# A nanobody against a DUF3892 domain from Kribbella

The surface this nanobody covers centres on a target helix bearing both hydrophobic and charged side chains. Around it lie the target's N-terminus, an aspartate-bearing turn and an arginine-rich strand. The target is a DUF3892 domain-containing protein from Kribbella. All structures and binding effects here come from computation rather than experiment.

Target: MSLASQSMVLVTAIRLANGHDDLDGVTTVRWEGNAGPEESSIGDLVVWIARSRGHAYLQWPSGQRGPRLQVANQRTRRSVRSGLTADGSDGLLSLPRF

Starting nanobody: DVQLVESGGGLVQPGGSLRLSCAASGDFSRDYIMGWYRQAPGKQRELVATILSSGSPIYADSVKGRFTISRDNAKNTVYLQMNSLRPEDTAVYYCNALVRIRVGIFEDYWGQGTLVTVSS

Co-folded model of the target and the binder:
């Protein structure tokens, strides 16, 4: 099942590019679909959230829903972030790696 | 840099068809997420259709079943086949490419637009 067919997804894990440990290094997210886990690029999330009314939320390993993912706009640049956790870091960076 | 050139707009009667083309030039070593947007007078620019990097298309509800987006990778060109055109499809149609400039950071590139007028 593809991201295009979804109205809402729960993001459960992230992939970071080699040598990166910050939001700008996230390349891919894993989200739960009806047929099991699926993966989508950050670029697809930008388009899907900002232009196609897509809704994405973090899902913590506990199963609890976390904050909503948003597209950040800085001039002509686009990126994906969630909200800060209690320790002041972005919640995307608290998800398991894959 | 990426440059986008749209073509195919024009005047057409209701029920008619047009095919828009958008050719991208520039650094082709990167994936582009390309799509079509439109802006009618007095309205905000809205998504018409896009092809995600996964290959899956997304359409606005108002054009589903009438419009088809496709891509020719050999020509770095995206097309919008518009069938069963209605007066409410009248707008300037813009090509967009969302280009990865760093791992998690993207930048929009826009064409100059091509006018589509659907009128009896």
């Amino acid at each position: 099942m593809s991201l295009a067919s979804q109205s809402m997804v729960l993001v459960t894990a992230i992939r970071l590019a080699n040598g990166h440990d910050d939001l700008d290094g996230v390349t891919t997210v894993r989200w739960e679909g009806n047929a099991g886990p699926e993966e989508s690029s950050i670029g697809d999330l930008v388009v899907w959230i900002a232009r196609s009314r897509g809704h994405a939320y973090l899902q913590w390993p506990s199963g609890q829903r976390g904050p909503r993912l948003q597209v950040a706009n800085q001039r002509t640049r686009r990126s994906v972030r969630s909200g800060l956790t209690a320790d002041g870091s972005d919640g995307l960076l608290s998800l398991p790696r894959f | 840099d990426v440059q986008l050139v749209e073509s195919g707009g024009g005047l057409v009667q209701p029920g008619g068809s047009l095919r828009l083309s958008c050719a991208a030039s520039g650094d082709f070593s990167r994936d582009y997420i390309m799509g079509w947007y439109r802006q009618a007078p007095g309205k905000q620019r809205e998504l018409v259709a896009t092809i995600l990097s996964s290959g899956s298309p997304i359409y606005a509800d108002s054009v589903k079943g009438r419009f088809t987006i496709s891509r020719d990778n050999a020509k770095n060109t995206v097309y919008l086949q518009m069938n069963s055109l209605r007066p409410e499809d009248t707008a300037v149609y813009y090509c967009n490419a969302l280009v990865r400039i760093r791992v998690g950071i993207f930048e929009d590139y826009w064409g100059q637009g091509t006018l589509v007028t659907v009128s009896s």

Residues are numbered sequentially along each chain, without an antibody numbering scheme. Every mutation is in the nanobody, and each step is made on and compared with the incumbent, the best design so far.

## The charged patches

Problem 1. Does Gly104 to Tyr, with Asp108 to Asn, render the nanobody less effective at binding?

Solution. Yes, far less effective, by prediction. In CDR3, Gly104 makes a backbone hydrogen bond with target Asp24, and Asp108 forms salt bridges with target Arg51 and Arg78. The variant has no reliable placement. Tyrosine may crowd the loop and asparagine removes the charge, so either could be responsible.

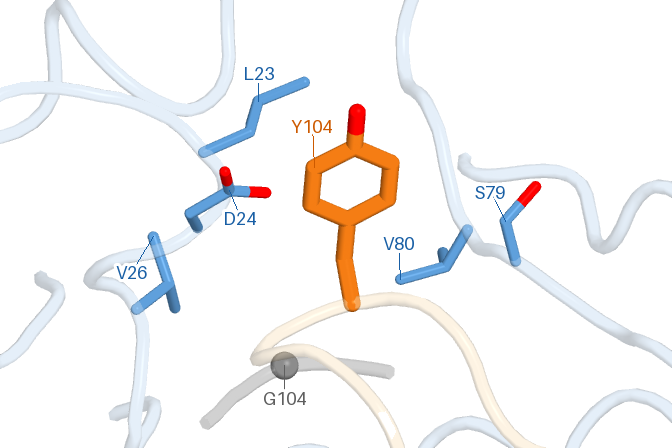
Gly104 to Tyr near target Leu23, Asp24 and Val26, with the old residue gray, the new orange and the target blue. Here and below, any dashes link polar atoms that lie close in one sampled model; a bond that most other predictions lack is treated as absent in the text.

Problem 2. True or false: Ser56 to Leu with Asp108 to Arg makes a weaker binder.

Solution. True, it is predicted to be much weaker. Leucine cannot keep the hydrogen bond from Ser56, in CDR2, to target Ser2. Arginine at 108 would face the target's arginines, plausibly turning attraction into repulsion. No dependable complex emerges to separate these effects.

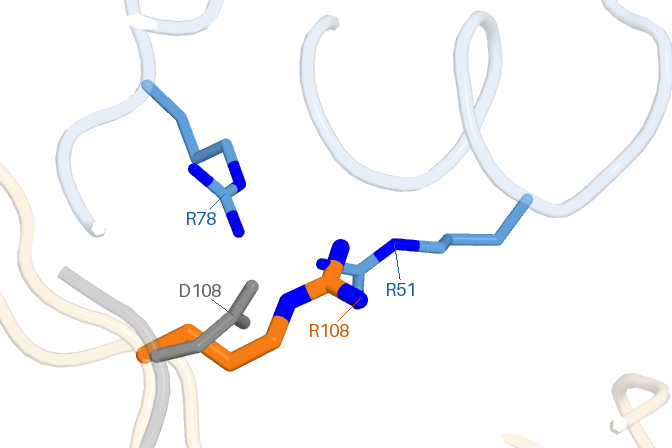
Asp108 to Arg, overlaid on the incumbent's pose, with target Arg51 and Arg78.

## The helix and the CDR3 loop

Problem 3. Does the Ile33 to Arg variant retain less affinity than the incumbent?

Solution. Yes, far less is predicted. Ile33, in CDR1, lies against target Gly43, Asp44 and Val47, and with arginine the docking becomes uncertain. Despite the nearby aspartate, a long, charged side chain probably suits this close fit poorly.

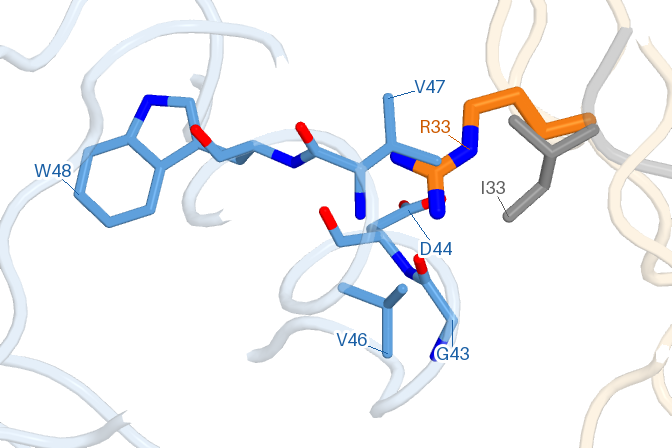
Ile33 to Arg, overlaid on the incumbent's pose, with target Gly43, Asp44 and Val47.

Problem 4. Suppose we change Phe106 to Gly. What happens to binding?

Solution. Predicted binding falls sharply. This CDR3 ring covers target Ile42 and Gly43, while its backbone hydrogen-bonds to target Arg78. Glycine leaves no convincing complex, presumably because it removes the hydrophobic cover and loosens the loop.

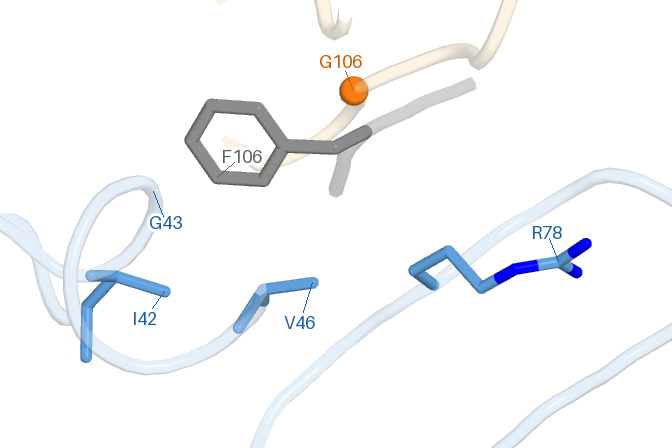
Phe106 to Gly, overlaid on the incumbent's pose, with target Ile42, Gly43 and Arg78.

Problem 5. Should Ile101 to Leu with Gly104 to Asp go into affinity maturation?

Solution. No; the pair seems to undermine predicted binding badly, and the nanobody finds no settled position. Ile101, in CDR3, rests against target Arg77, where leucine would change the shape. Aspartate at 104 could repel target Asp24, though neither mutation is tested alone.

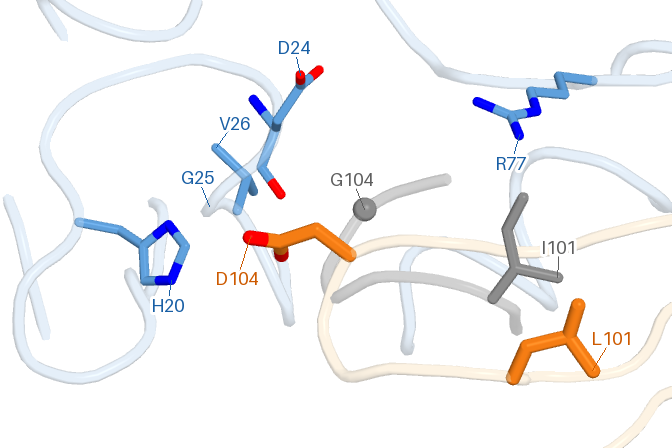
Ile101 to Leu and Gly104 to Asp, overlaid on the incumbent's pose, with target Asp24 and Arg77.

Problem 6. Is the variant with Phe106 to Tyr and Glu107 to Pro a stronger binder than the incumbent?

Solution. No, it is predicted to be far weaker, with an unresolved binding mode. Tyrosine brings a hydroxyl to the ring beside target Ile42. Proline removes the glutamate that hydrogen-bonds to target Thr76, and may distort the neighbouring CDR3 backbone.

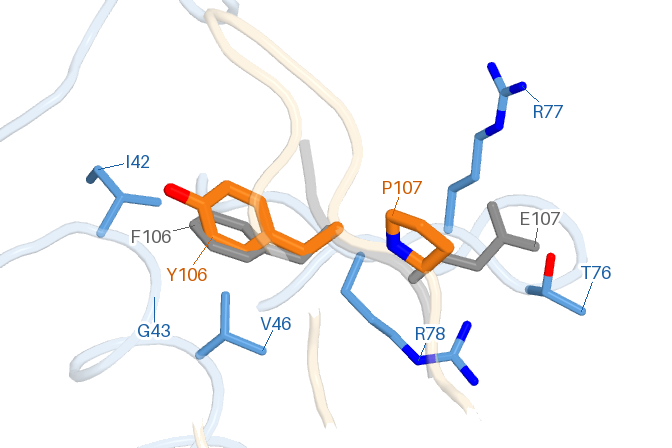
Phe106 to Tyr and Glu107 to Pro, overlaid on the incumbent's pose, with target Ile42, Thr76 and Arg78.

Problem 7. Do Asn96 to Val and Ile105 to Val render the nanobody less effective?

Solution. Yes, its predicted binding is far poorer. In CDR3, Asn96 grazes target Arg51, and Ile105 leans on target Asp24 and Arg77. Neither valine keeps a steady contact. The nanobody shifts, losing the hydrogen bonds from framework Tyr37 to target Arg51 and from CDR2 Ser53 to target Ser41.

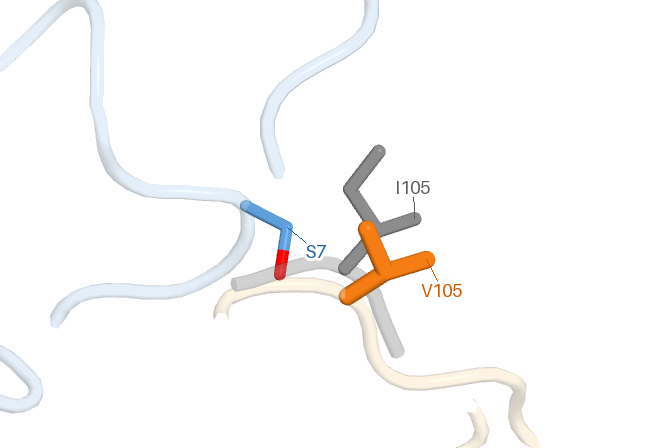
Ile105 to Val, with the old binder overlaid on the new pose, near target Ser7.

## Side chains along the helix

Problem 8. True or false: Ile58 to His with Leu98 to Gln weakens the binder.

Solution. True, and the predicted loss is large. Ile58, in CDR2, meets target Ala4 and Ser52; Leu98, in CDR3, meets target Val46 and Arg78. Both replacements put polar groups into hydrophobic contacts, which may explain why no trustworthy arrangement appears.

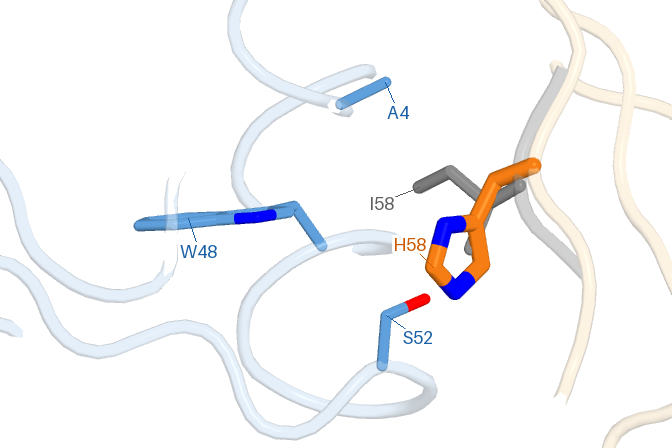
Ile58 to His, overlaid on the incumbent's pose, with target Ala4, Trp48 and Ser52.

Problem 9. Does Ile58 to His, now paired with Asn96 to Gln, leave less affinity than the incumbent has?

Solution. Yes, much less by prediction, and again the docking is doubtful. Histidine's recurrence suggests that it fits poorly against target Ala4, but a longer amide near target Arg51 may also hurt.

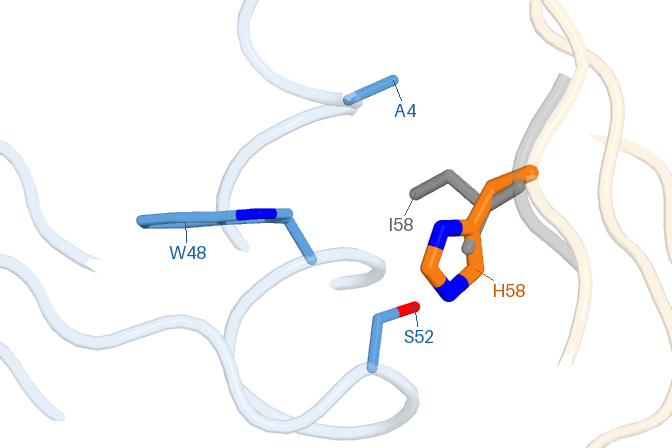
Ile58 to His, overlaid on the incumbent's pose, beside target Ala4, Trp48 and Ser52.

Problem 10. Suppose we change Phe106 to Trp. What happens to binding?

Solution. Predicted binding rises sharply, and this variant becomes the incumbent. Tryptophan keeps the contacts with target Ile42 and Gly43 and the backbone bond to target Arg78. Elsewhere, Asn96 gains a hydrogen bond to target Arg51, Leu98 reaches target Gly43, and Glu107 settles against target Arg77. The broader ring probably fills the space better and seats CDR3 more closely.

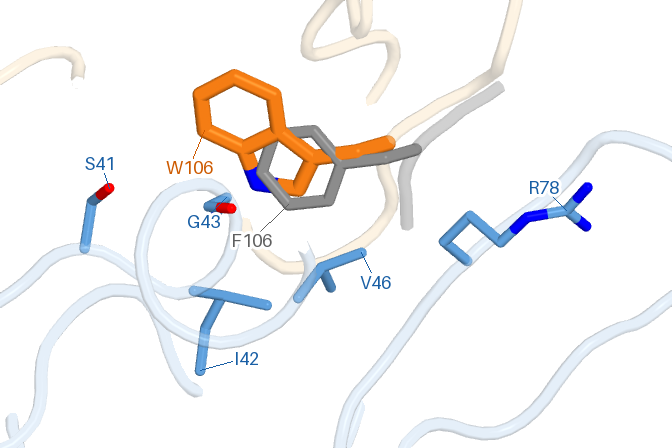
Phe106 to Trp with target Ile42, Gly43, Val46 and Arg78.

Problem 11. Should Leu98 to His with Ile101 to Tyr go into affinity maturation?

Solution. No; the pair is predicted to damage binding severely, leaving no credible complex. Histidine puts a polar ring where leucine meets target Gly43, Val46 and Arg78, while tyrosine adds bulk beside target Arg77. Either could spoil the fit.

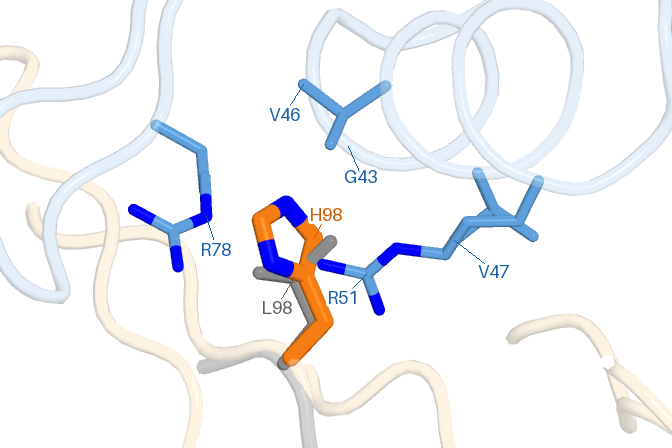
Leu98 to His, overlaid on the incumbent's pose, with target Gly43, Val46 and Arg78.

Problem 12. Is the variant with Ser54 to Gly and Leu98 to Met stronger than the incumbent?

Solution. No, it is predicted to be weaker. In CDR2, glycine loses Ser54's backbone hydrogen bond to target Asp44. Methionine keeps target Val46 and Arg78 but misses Gly43. Glu107 also leaves target Arg77, and a new contact between binder Thr50 and target Val47 apparently does not compensate.

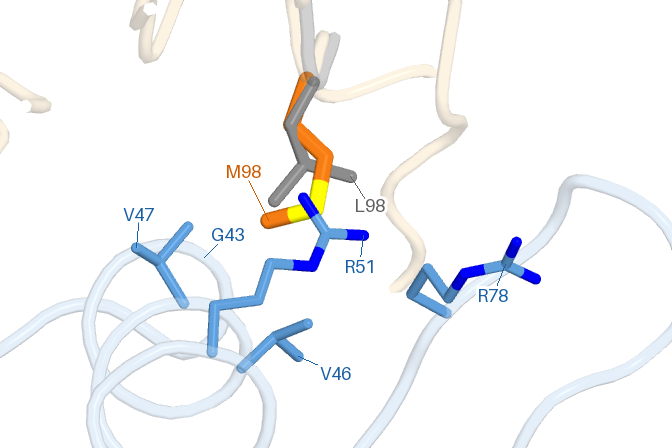
Leu98 to Met with target Gly43, Val46 and Arg78.

Problem 13. Do Ile33 to Phe and Asn96 to Gln render the nanobody less effective?

Solution. Yes, far less in the model, which cannot place it with confidence. Phenylalanine may be too bulky against target Gly43 and Val47, and glutamine may overreach the hydrogen bond that Asn96 now makes to target Arg51.

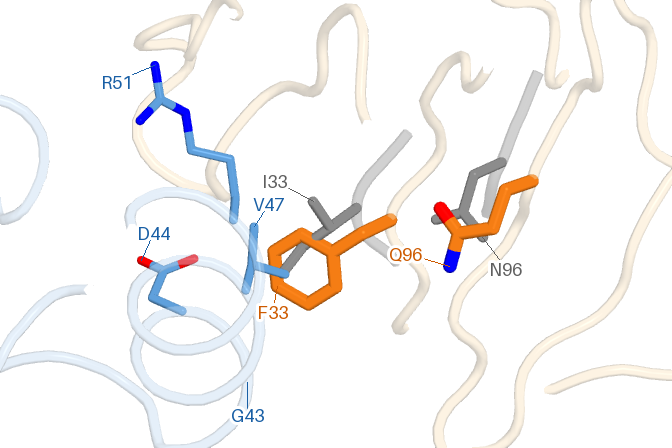
Ile33 to Phe and Asn96 to Gln with target Gly43, Asp44, Val47 and Arg51.

Problem 14. True or false: Leu98 to Ile makes a weaker binder.

Solution. True, much weaker by prediction. Isoleucine only skims target Gly43, Val46 and Arg78, where leucine sits snugly. Thr50 gains contact with target Val47, but Ser53 and Ser54 lose hydrogen bonds to target Ser41 and Asp44 respectively, and Glu107 leaves target Arg77. Since these side chains are isomers, shape appears to matter here beyond hydrophobicity.

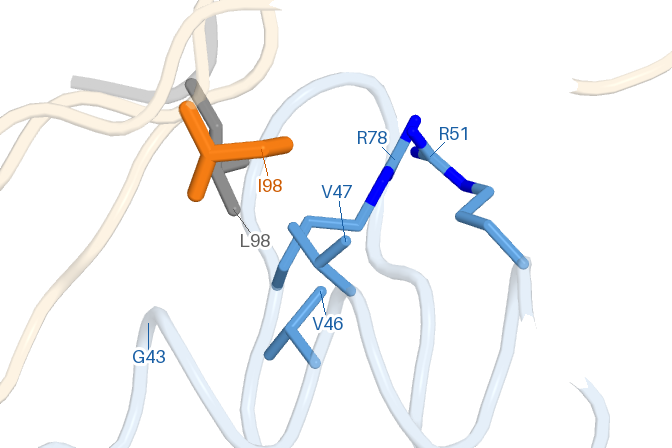
Leu98 to Ile with target Gly43, Val46 and Arg78.

## The CDR3 tip and CDR2

Problem 15. Does the variant with Val103 to Pro and Gly104 to Ala retain less affinity than the incumbent?

Solution. No, it is predicted to hold more, and becomes the incumbent. Proline keeps valine's contacts with target Ala17, His20 and Gly25 but gives up Thr27. Alanine preserves the backbone bond to target Asp24 and adds packing against Asp24 and Val26. The gain comes despite Ile33 leaving target Val47 and Ser54 and Asn96 losing their hydrogen bonds. Both mutations may stiffen the loop, and neither can take sole credit.

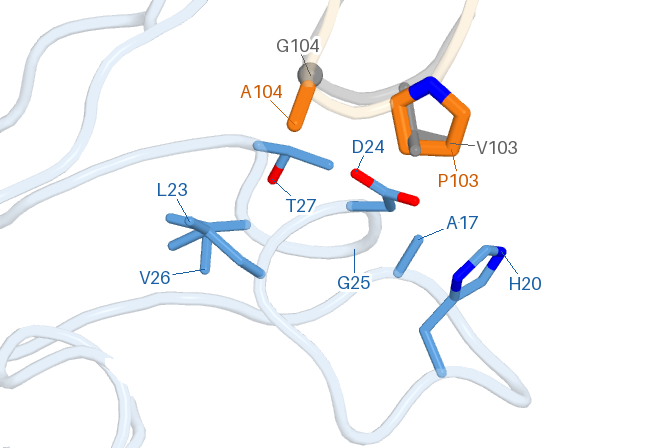
Val103 to Pro and Gly104 to Ala with target Ala17, His20, Asp24, Gly25 and Val26.

Problem 16. Suppose we introduce Leu52 to Phe and Ser54 to Val. What happens to binding?

Solution. Predicted binding drops steeply, with no clear docking. Leu52, in CDR2, nestles among target Ala4, Asp44 and Val47, where a ring may not fit. Ser54 only brushes target Ser2 and Asp44, polar neighbours that offer valine little.

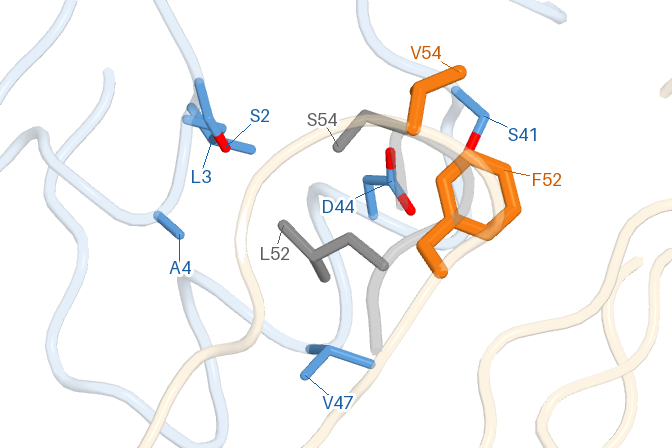
Leu52 to Phe and Ser54 to Val, overlaid on the incumbent's pose, with target Ser2, Ala4, Asp44 and Val47.

Problem 17. Should Pro57 to Ser go into affinity maturation?

Solution. It is optional; predicted binding seems about the same, and the incumbent stays. Either residue at this CDR2 position only grazes target Ala4. Ser54 regains its backbone bond to target Asp44 without evident benefit.

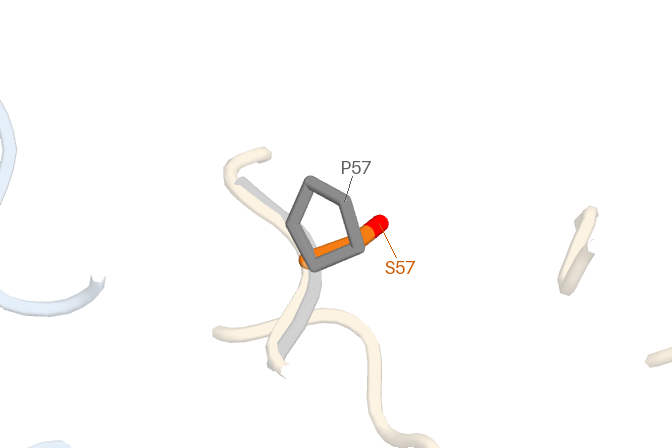
Pro57 to Ser, with no target residue close enough to be drawn.

## The interface as a whole

The best design comes from step 15 and carries Val103 to Pro, Gly104 to Ala and Phe106 to Trp. Its interface is modelled with confidence, and it is predicted to bind far better than the starting nanobody.

Final nanobody: DVQLVESGGGLVQPGGSLRLSCAASGDFSRDYIMGWYRQAPGKQRELVATILSSGSPIYADSVKGRFTISRDNAKNTVYLQMNSLRPEDTAVYYCNALVRIRPAIWEDYWGQGTLVTVSS

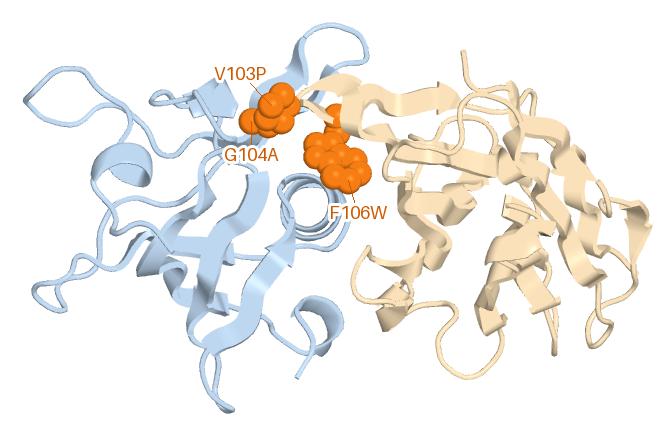
The final complex, with the target pale blue, the binder pale orange and the side chains that differ from the start as orange spheres.

The predictions favor a broad aromatic at binder position 106, with tryptophan covering target Ile42 and Gly43. Along the helix they favor aliphatic side chains of particular shapes: Leu98 and Ile33, and probably Leu52 and Ile58. At the CDR3 tip, they favor the compact pair Pro103 and Ala104.

Around this core, the favored design keeps Asp108 against target Arg51 and Arg78, Glu107 by target Thr76, and Ile101 and Ile105 against target Arg77. Tyr37 and Ser53 supply hydrogen bonds to the helix, while position 57 tolerates serine.

On single-mutation evidence, the predictions argue against arginine at 33, isoleucine at 98 and glycine at 106. Less certainly, because those mutations come in pairs, they also argue against removing the charge at 108, placing a bulky or acidic residue at 104, and putting polar groups or extra bulk at 33, 52, 58 and 98.